# Side-chain swaps in a minibinder against NusB

The target was the transcription antitermination protein NusB from Mycoplasma.

Target sequence: METSSSAIWKRRVSVVQVIYSELITDQDFSKIDLSDQRDNWIDFENKIFDNYLNNKHKYISLVESYLKSNWSLERLNTLCASILLEAISEFYVFKTPVKVLITESVKTAKNYCDENEYRIVNRVLEDFLKNEAVNT

Starting binder: DEAEELAREIAEMFREAERRRQSILSMIRRARDSDDDDDDEEEISEAKAELVELAKSFLKVGTRLSKVLEEEVEENEQ

The two are predicted to dock like this:
């Protein structure tokens, strides 16, 4: 059932951190033992991260399709990219309501990024979820 | 409290990682503009290794945060 919203948000941040670590190091975390990092993860974090790993290139392409035409993910702040990838994976795993995903992901971006970055997070998620909510 | 201190630590680590990433991008741009590529490539490689060390610190802090959250849930369930 529902734990406190602060606790769930912090669990999202934990997943964002691991995605960030993969992106910034350019390593393949599907080949790395993360059992120490995942020891306290519950079903929520594990399913989101495993789905991300299985669909990484697809989700990166989705994010890039909502950026400017000559932008790759590498031009985006890496933390913004990580927040977006977590949110997309969570949507497909849990069908988290669109408003919750946007609010919580922008909250993460506001805590850790500058204004330009969290506006990008907001815009990309709004566009992605508008397109995906219509199709589902 | 402990969770709030961890959140501030995470924020500082993200800012430091972004500063280092911007430095690497600057090095790559300069290497493209000069013929001094052997020295630049080693410097870039060393800077990337430093990012790997920082990423390990992120993972360690994330583990601590998860433990704090697990303890809060257990305390609230009694």
């Amino acid at each position: 059932m529902e734990t406190s919203s602060s606790a769930i948000w912090k669990r999202r941040v934990s997943v964002v951190q691991v995605i960030y670590s993969e992106l910034i190091t350019d390593q393949d975390f599907s080949k790395i033992d993360l059992s120490d990092q995942r020891d306290n993860w519950i079903d929520f974090e594990n399913k989101i991260f495993d789905n991300y790993l299985n669909n990484k290139h697809k989700y990166i392409s989705l994010v890039e399709s909502y950026l400017k035409s000559n932008w790759s993910l590498e031009r985006l702040n890496t933390l913004c990219a990580s927040i977006l990838l977590e949110a997309i994976s969570e949507f497909y795993v849990f069908k988290t309501p669109v408003k919750v995903l946007i609010t919580e992901s922008v909250k993460t971006a506001k805590n850790y990024c500058d204004e330009n970055e969290y506006r990008i997070v907001n815009r990309v998620l709004e566009d992605f979820l508008k397109n995906e909510a219509v199709n589902t | 409290d402990e969770a709030e201190e961890l959140a501030r630590e995470i924020a500082e680590m993200f800012r430091e990682a972004e500063r280092r990433r911007q430095s690497i991008l600057s090095m790559i741009r300069r290497a493209r503009d000069s013929d001094d590529d052997d020295d630049d490539e080693e410097e870039i490689s060393e800077a990337k290794a430093e990012l790997v060390e920082l990423a390990k610190s992120f993972l360690k802090v994330g583990t601590r945060l998860s433990k704090v959250l697990e303890e809060e849930v257990e305390e609230n369930e009694q």

All structures and binding outcomes here were computed, and none was tested by experiment.

## Candidate 1

The starting binder, the first baseline, received I10L+A17L+R21E+L65Q. In its first helix, Ile10 rested on target Gln17 and Ala17 on target Tyr20, while Arg21 lay against target Ile24 and hydrogen-bonded to Thr78 and the backbones of Glu74 and Leu76. In its second helix, Leu65 grazed the target.

Predicted engagement was essentially unchanged. Binder Glu21 kept the Ile24 contact and Thr78 bond despite the charge reversal, suggesting that arginine's additional bonds were dispensable.

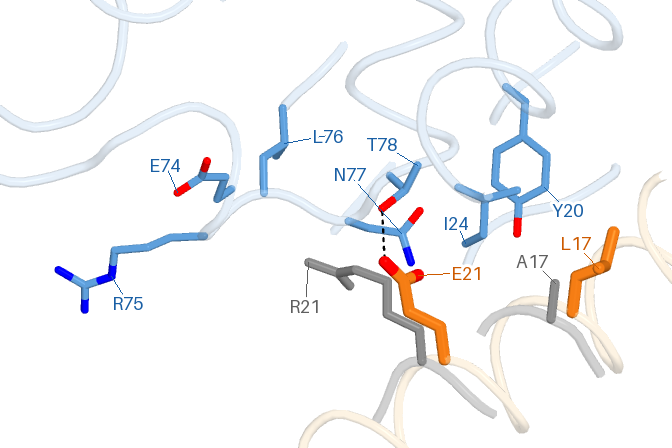
R21E and A17L near target Tyr20, Ile24 and Thr78, with old side chains gray, new ones orange and target residues blue. Only one of the repeated predictions is pictured each time, with dashes for its possible hydrogen bonds; the text follows the consensus of the predictions, so the two can differ.

## Candidate 2

E18V+E70D altered two binder glutamates, which had touched target Asn77 and Asn40, respectively.

Modelled binding fell below the baseline. No reliable pose emerged, so the contacts could not show which swap mattered.

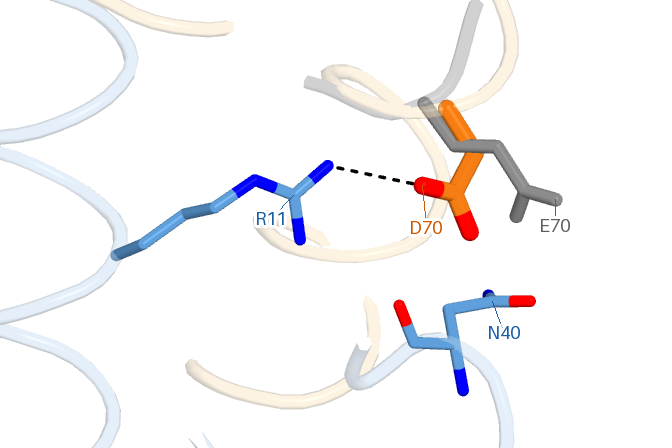
E70D beside target Arg11 and Asn40.

## Candidate 3

In A11F+E18H+L51V+L59T, binder Ala11 had met target Tyr112 and Glu18 target Asn77. On the second helix, Leu51 had covered target Ile24, and Leu59 target Val18, Ser21 and Gln37.

Predicted binding was lower, and the placement uncertain. Phenylalanine may have crowded Tyr112, or shortening both leucines may have sacrificed nonpolar packing.

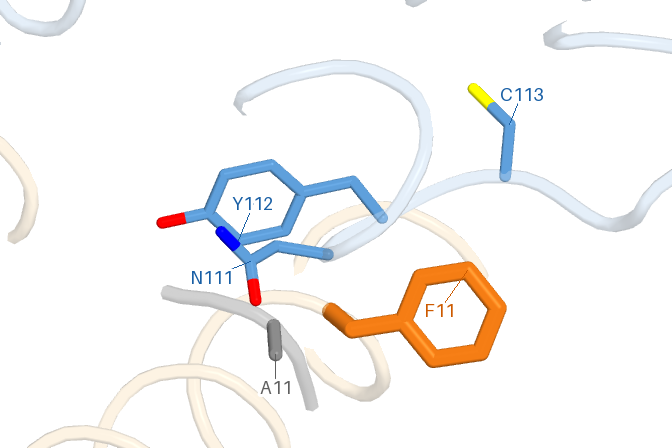
A11F near target Asn111, Tyr112 and Cys113.

## Candidate 4

A7G+E18N+F58A+S66D replaced binder Ala7, which brushed target Tyr112, and Glu18, beside target Asn77. Binder Phe58 had leaned on target Tyr20, and Ser66 had hydrogen-bonded to target Ser14.

The swaps were computed to destabilize binding and gave no dependable pose. Removing an aromatic ring and putting charge at a small polar site were both plausible costs.

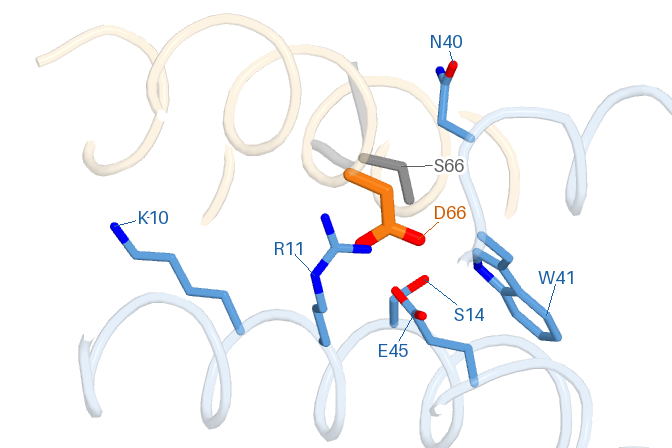
S66D, overlaid on the baseline pose, near target Ser14, Asn40 and Trp41.

## Candidate 5

A7D+F14Q+E18K+T63E included binder Phe14, which nestled among target Gln17, Tyr20, Leu79 and Tyr112. Binder Glu18 had adjoined target Asn77, while Ala7 and Thr63 made only glancing contacts.

The predicted effect was unfavorable, with the binding geometry unresolved. Glutamine probably made a poor substitute for a ring in that largely hydrophobic patch, although its effect was not isolated.

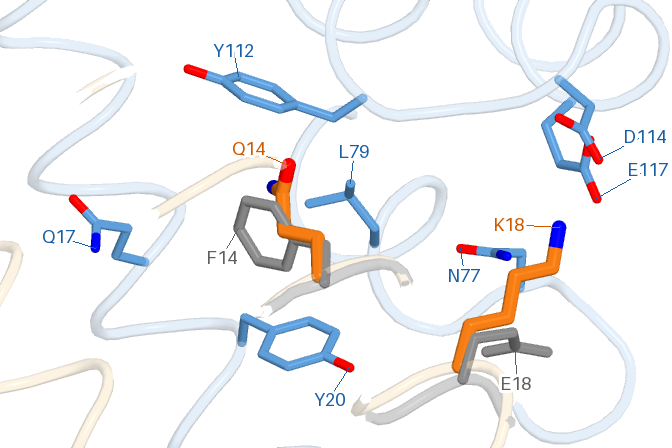
F14Q and E18K, overlaid on the baseline pose, near target Tyr20, Asn77, Leu79 and Tyr112.

## Candidate 6

E18Q+L51W removed the binder's charge beside target Asn77 and enlarged the leucine resting on target Ile24.

Modelled binding was impaired, again without a trustworthy pose. Glutamine closely matches glutamate in shape, making the bulky tryptophan the likelier suspect.

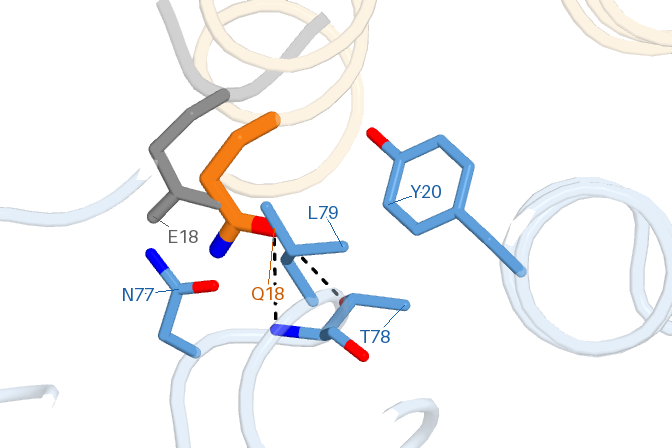
E18Q near target Tyr20, Asn77 and Thr78.

## Candidate 7

E18G+R21A+V52A+T63S trimmed four binder side chains. Glu18 had touched target Asn77, Arg21 had bonded around target Thr78, Val52 had met target Thr25, and Thr63 had skimmed target Gln37.

The outcome for predicted engagement was a loss. The pose was uncertain, but so much trimming may have left too little contact surface.

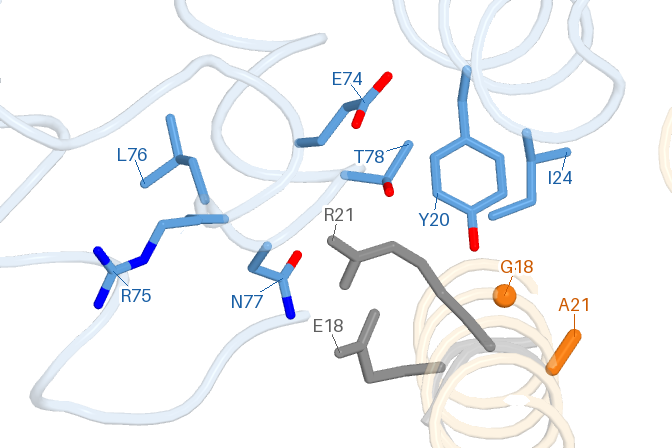
R21A and E18G, overlaid on the baseline pose, near target Ile24, Asn77 and Thr78.

## Candidate 8

R21N+T63S+K67T+E70I shortened binder Arg21, with its bonds around target Thr78, and changed three second-helix residues lying on or near target Asn40.

Computed engagement was comparable to the baseline, which was retained. With no convincing pose, this was weak evidence that the swaps were harmless.

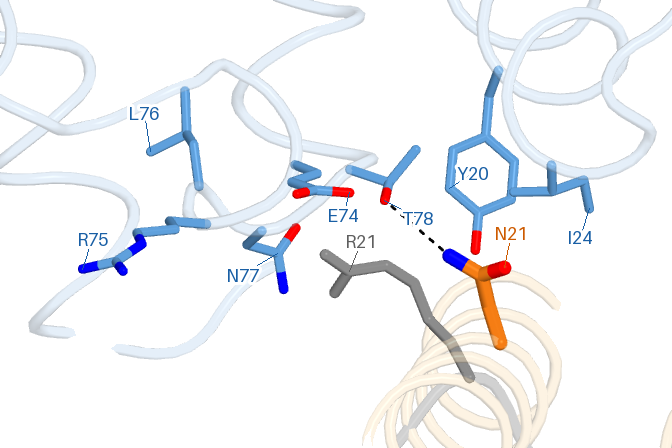
R21N near target Glu74, Leu76 and Thr78.

## Candidate 9

A11G+A55V changed one binder alanine in each helix. Ala11 had pressed against target Tyr112, and Ala55 against target Ser21.

Predicted binding was far higher, and this candidate became the baseline. Binder Val55 spanned target Ser21 and Thr25, while Gly11 only brushed Tyr112. New hydrogen bonds ran from the binder backbone at Ala7 to target Tyr112, and at Phe14 and Glu18 to target Tyr20, although binder Ile10's packing and Arg21's bond to target Leu76 were lost. Glycine may have let the helix settle closer as valine filled a gap, but neither swap was tested alone.

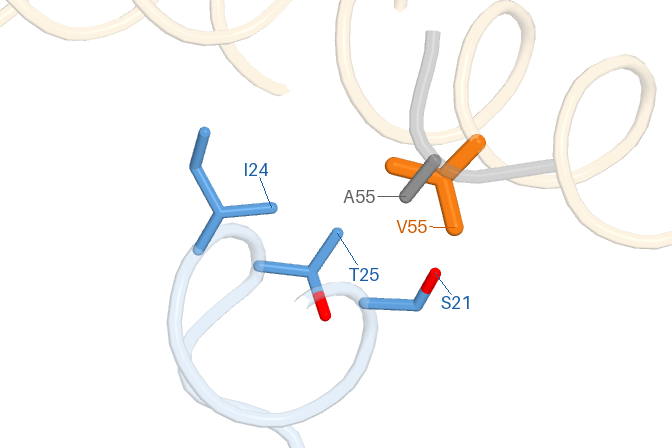
A55V against target Ser21, Ile24 and Thr25.

## Candidate 10

Next came A17G+R21K+T63R+E70Q. In the baseline, binder Ala17 touched target Tyr20 and Arg21 touched target Ile24. Binder Thr63 grazed target Gln37, and Glu70 formed a salt bridge with target Arg11.

The combination was predicted to stabilize binding and was carried forward. Binder Lys21 hydrogen-bonded to target Thr78, while Arg63 and the Leu59 backbone both bonded to target Gln37. Binder Gly17 made little contact, and Gln70 lacked the salt bridge. The new bonds, helped by the reach of two long basic side chains, apparently outweighed these losses.

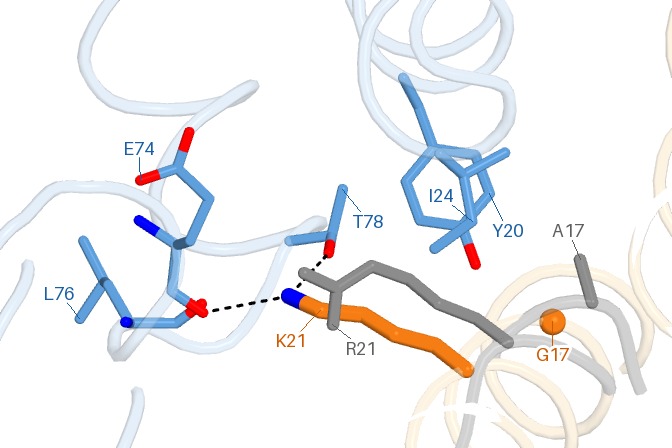
R21K and A17G near target Tyr20, Ile24 and Thr78.

## Candidate 11

L51Q+L59W+K67L changed the binder's second helix, where Leu51 met target Ile24, Leu59 fitted among target Val18, Ser21 and Gln37, and Lys67 touched target Asn40.

The modelled effect was strongly unfavorable. Binder Trp59 left Val18 and Ser21 for target Phe29 and Leu34. Binder Arg63 exchanged its Gln37 bond for contacts with target Asp36 and Asp39. The indole may have been too large for leucine's site, and polar Gln51 probably suited hydrophobic Ile24 poorly.

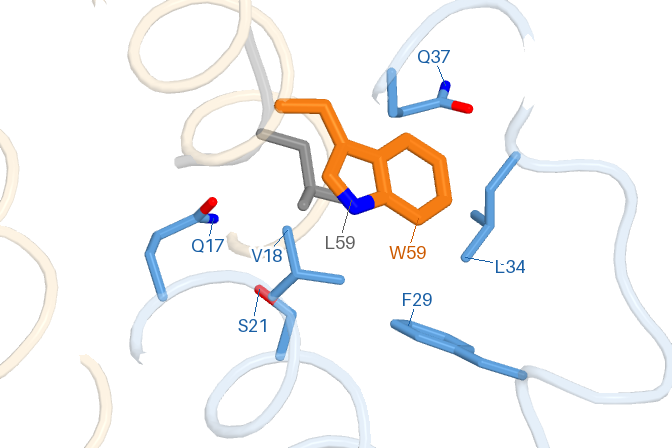
L59W among target Val18, Ser21, Phe29, Leu34 and Gln37.

## Candidate 12

R15V+D40A+F58L+L59M involved binder Arg15, which skimmed target Tyr112, and Asp40, which had no persistent contact. Binder Phe58 had covered target Gln17 and Tyr20, and Leu59 target Val18, Ser21 and Gln37.

What followed for predicted binding was severe impairment. The pose shifted, binder Met59 moved toward target Phe29 and Leu34, and binder Glu4 lost its salt bridge to target Lys10. Leu58 still touched Tyr20, but losing the flat ring may have unsettled the binder.

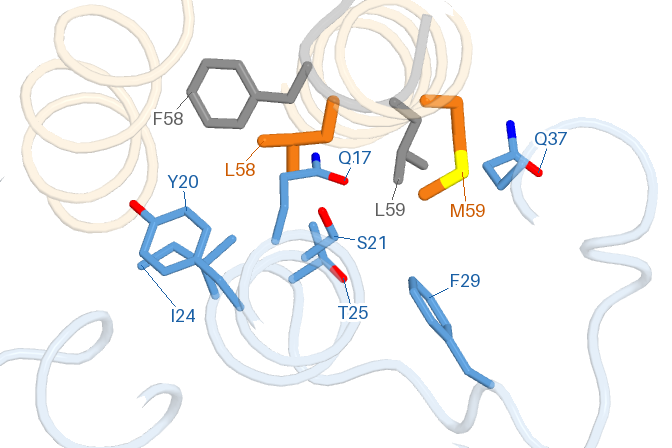
L59M and F58L near target Gln17, Tyr20, Ser21 and Gln37.

## Candidate 13

In A7M+E18Q+K67V, the backbones of binder Ala7 and Glu18 had bonded to target Tyr112 and Tyr20, respectively. Glu18 also bonded to the target's Thr78 backbone, and binder Lys67 touched target Asn40.

Computed engagement improved, giving a new baseline. Binder Met7 kept its backbone bond and reached across target Trp9, Lys10 and Val13, whereas Gln18 lost the Thr78 bond and Val67 made little contact. The added nonpolar packing was the likeliest benefit. E18Q had also appeared in candidate 6, so that loss probably reflected L51W or the earlier background.

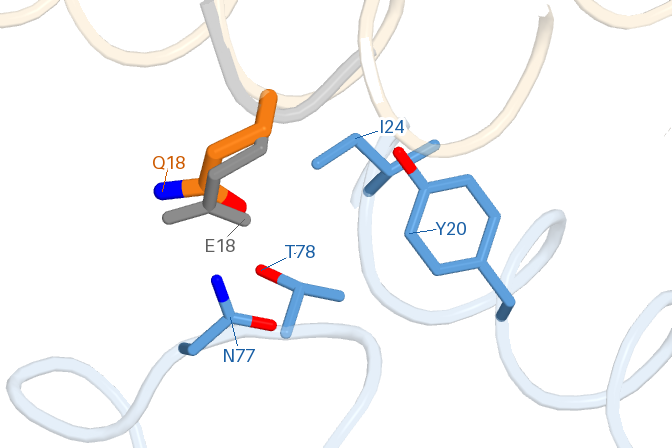
E18Q near target Tyr20, Asn77 and Thr78.

## Candidate 14

F14L+R15Q+S66I+L69M replaced binder Phe14, seated among target Gln17, Tyr20, Leu79 and Tyr112, and its lightly engaged neighbor Arg15. Binder Ser66 had hydrogen-bonded to target Ser14 and Trp41, and Leu69 had rested on target Lys10 and Arg11.

Predicted engagement dropped sharply. Binder Leu14 no longer reached Gln17, Met69 left Arg11, and Ile66, lacking a hydroxyl, lost both serine bonds. Binder backbone bonds from Phe58 and Leu59 also vanished, suggesting a looser fit overall.

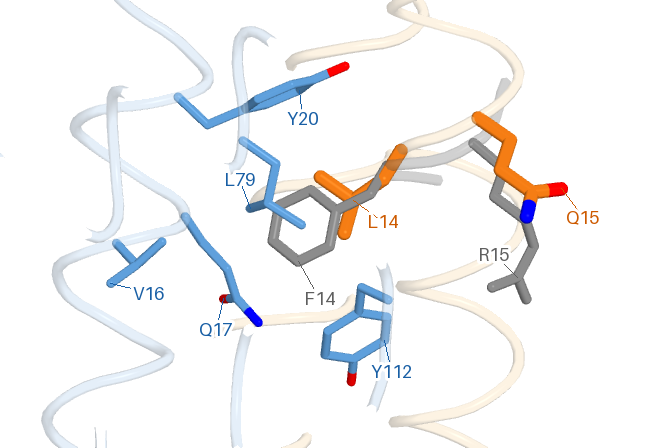
F14L and R15Q near target Gln17, Tyr20, Leu79 and Tyr112.

## Candidate 15

D1S+L59M paired a swap at the binder's noncontacting N-terminus with one at Leu59, which lay against target Val18, Ser21 and Gln37.

Modelled binding held steady, and the baseline stayed. Binder Met59 traded Val18 for target Phe29 while keeping Ser21 and the backbone bond to Gln37. Flexible methionine therefore seemed tolerable, pointing to its companions, especially F58L, in candidate 12.

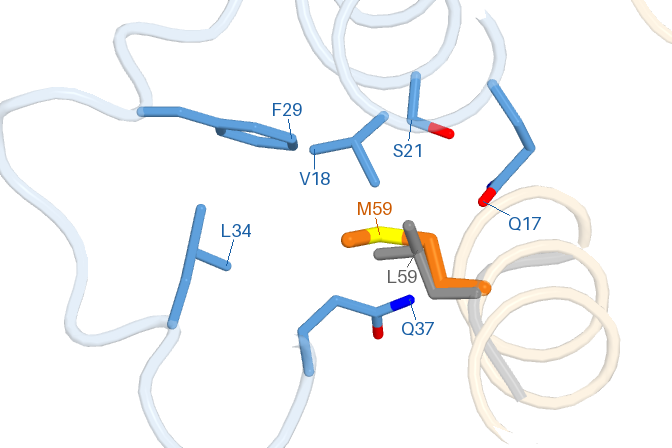
L59M among target Val18, Ser21, Phe29 and Gln37.

## Candidate 16

E4Y+G17A+K21P+V52I altered binder Glu4, salt-bridged to target Lys10, and Gly17, close to target Tyr20. Binder Lys21 had engaged target Ile24 and Thr78, and Val52 target Thr25.

The swaps were predicted to be highly destabilizing. Binder Tyr4 and Pro21 made no lasting contact. Although binder Ala17 touched Tyr20 and Ile52 reached target Gln27, both backbone bonds to Tyr20 disappeared, as did binder Arg63's bond to target Gln37. Proline may have distorted the first helix, compounding the lost salt bridge.

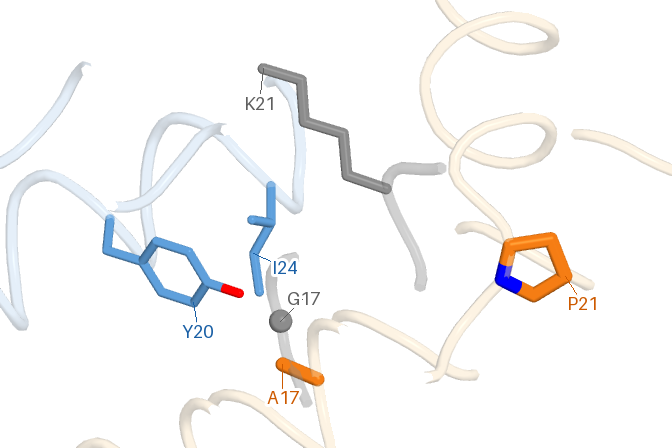
K21P and G17A near target Tyr20 and Ile24, with the baseline binder overlaid on the new pose.

## Candidate 17

I10R+L59M changed binder Ile10, which grazed target Val13 and Gln17, and Leu59, in its site by target Val18, Ser21 and Gln37.

The computed effect was unfavorable. Binder Arg10 hydrogen-bonded to target Ser14, Gln17 and the Lys10 backbone, but binder Ser66 lost its Ser14 bond, and Met59 missed both Val18 and Ser21. Since L59M had been neutral in candidate 15, arginine was the probable cause, perhaps by competing for Ser14 and partly burying its charge.

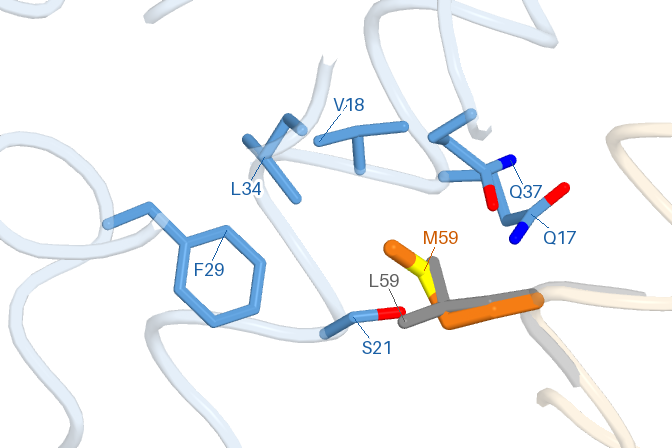
L59M near target Val18, Ser21, Phe29 and Gln37.

## The final design and what NusB favored

Candidate 13 was best overall, combining A11G+A55V, A17G+R21K+T63R+E70Q and A7M+E18Q+K67V. Its interface was modelled with confidence, and its predicted binding far exceeded the starting binder's.

Final binder: DEAEELMREIGEMFREGQRRKQSILSMIRRARDSDDDDDDEEEISEAKAELVELVKSFLKVGRRLSVVLQEEVEENEQ

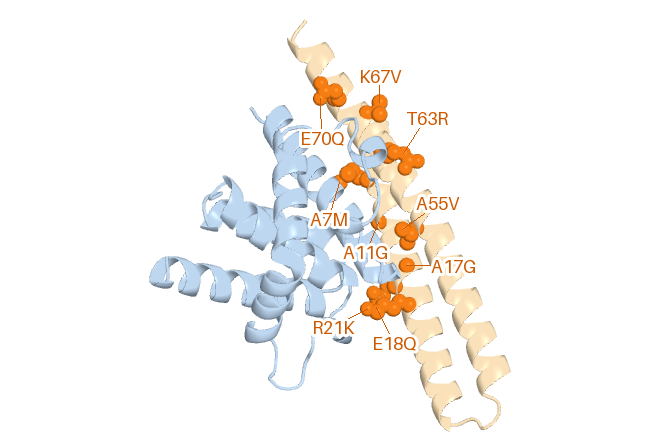
The final complex, with the target pale blue, the binder pale orange and side chains differing from the start as orange spheres.

The predictions favored aromatic rings at binder positions 14 and 58, both against target Tyr20, with tiny Gly11 near target Tyr112. Moderately sized nonpolar binder residues supplied further packing: Met7 on target Trp9 and Val13, Leu51 on Ile24, Val52 and Val55 on Thr25, leucine or methionine at 59 by Ser21 and Gln37, and Leu69 along Lys10 and Arg11.

The preferred polar pairings joined binder Glu4 to target Lys10, binder Lys21 to target Thr78, binder Arg63 to target Gln37, and the small hydroxyl of binder Ser66 to target Ser14 and Trp41.

Most swaps were tested in groups, so individual preferences remained inferences. The predictions argued against removing either aromatic ring, placing tryptophan at binder position 51 or 59, replacing binder Ser66 with a charged or bulky residue, introducing proline into a helix, or adding an arginine at binder position 10 that competed with an existing hydrogen bond.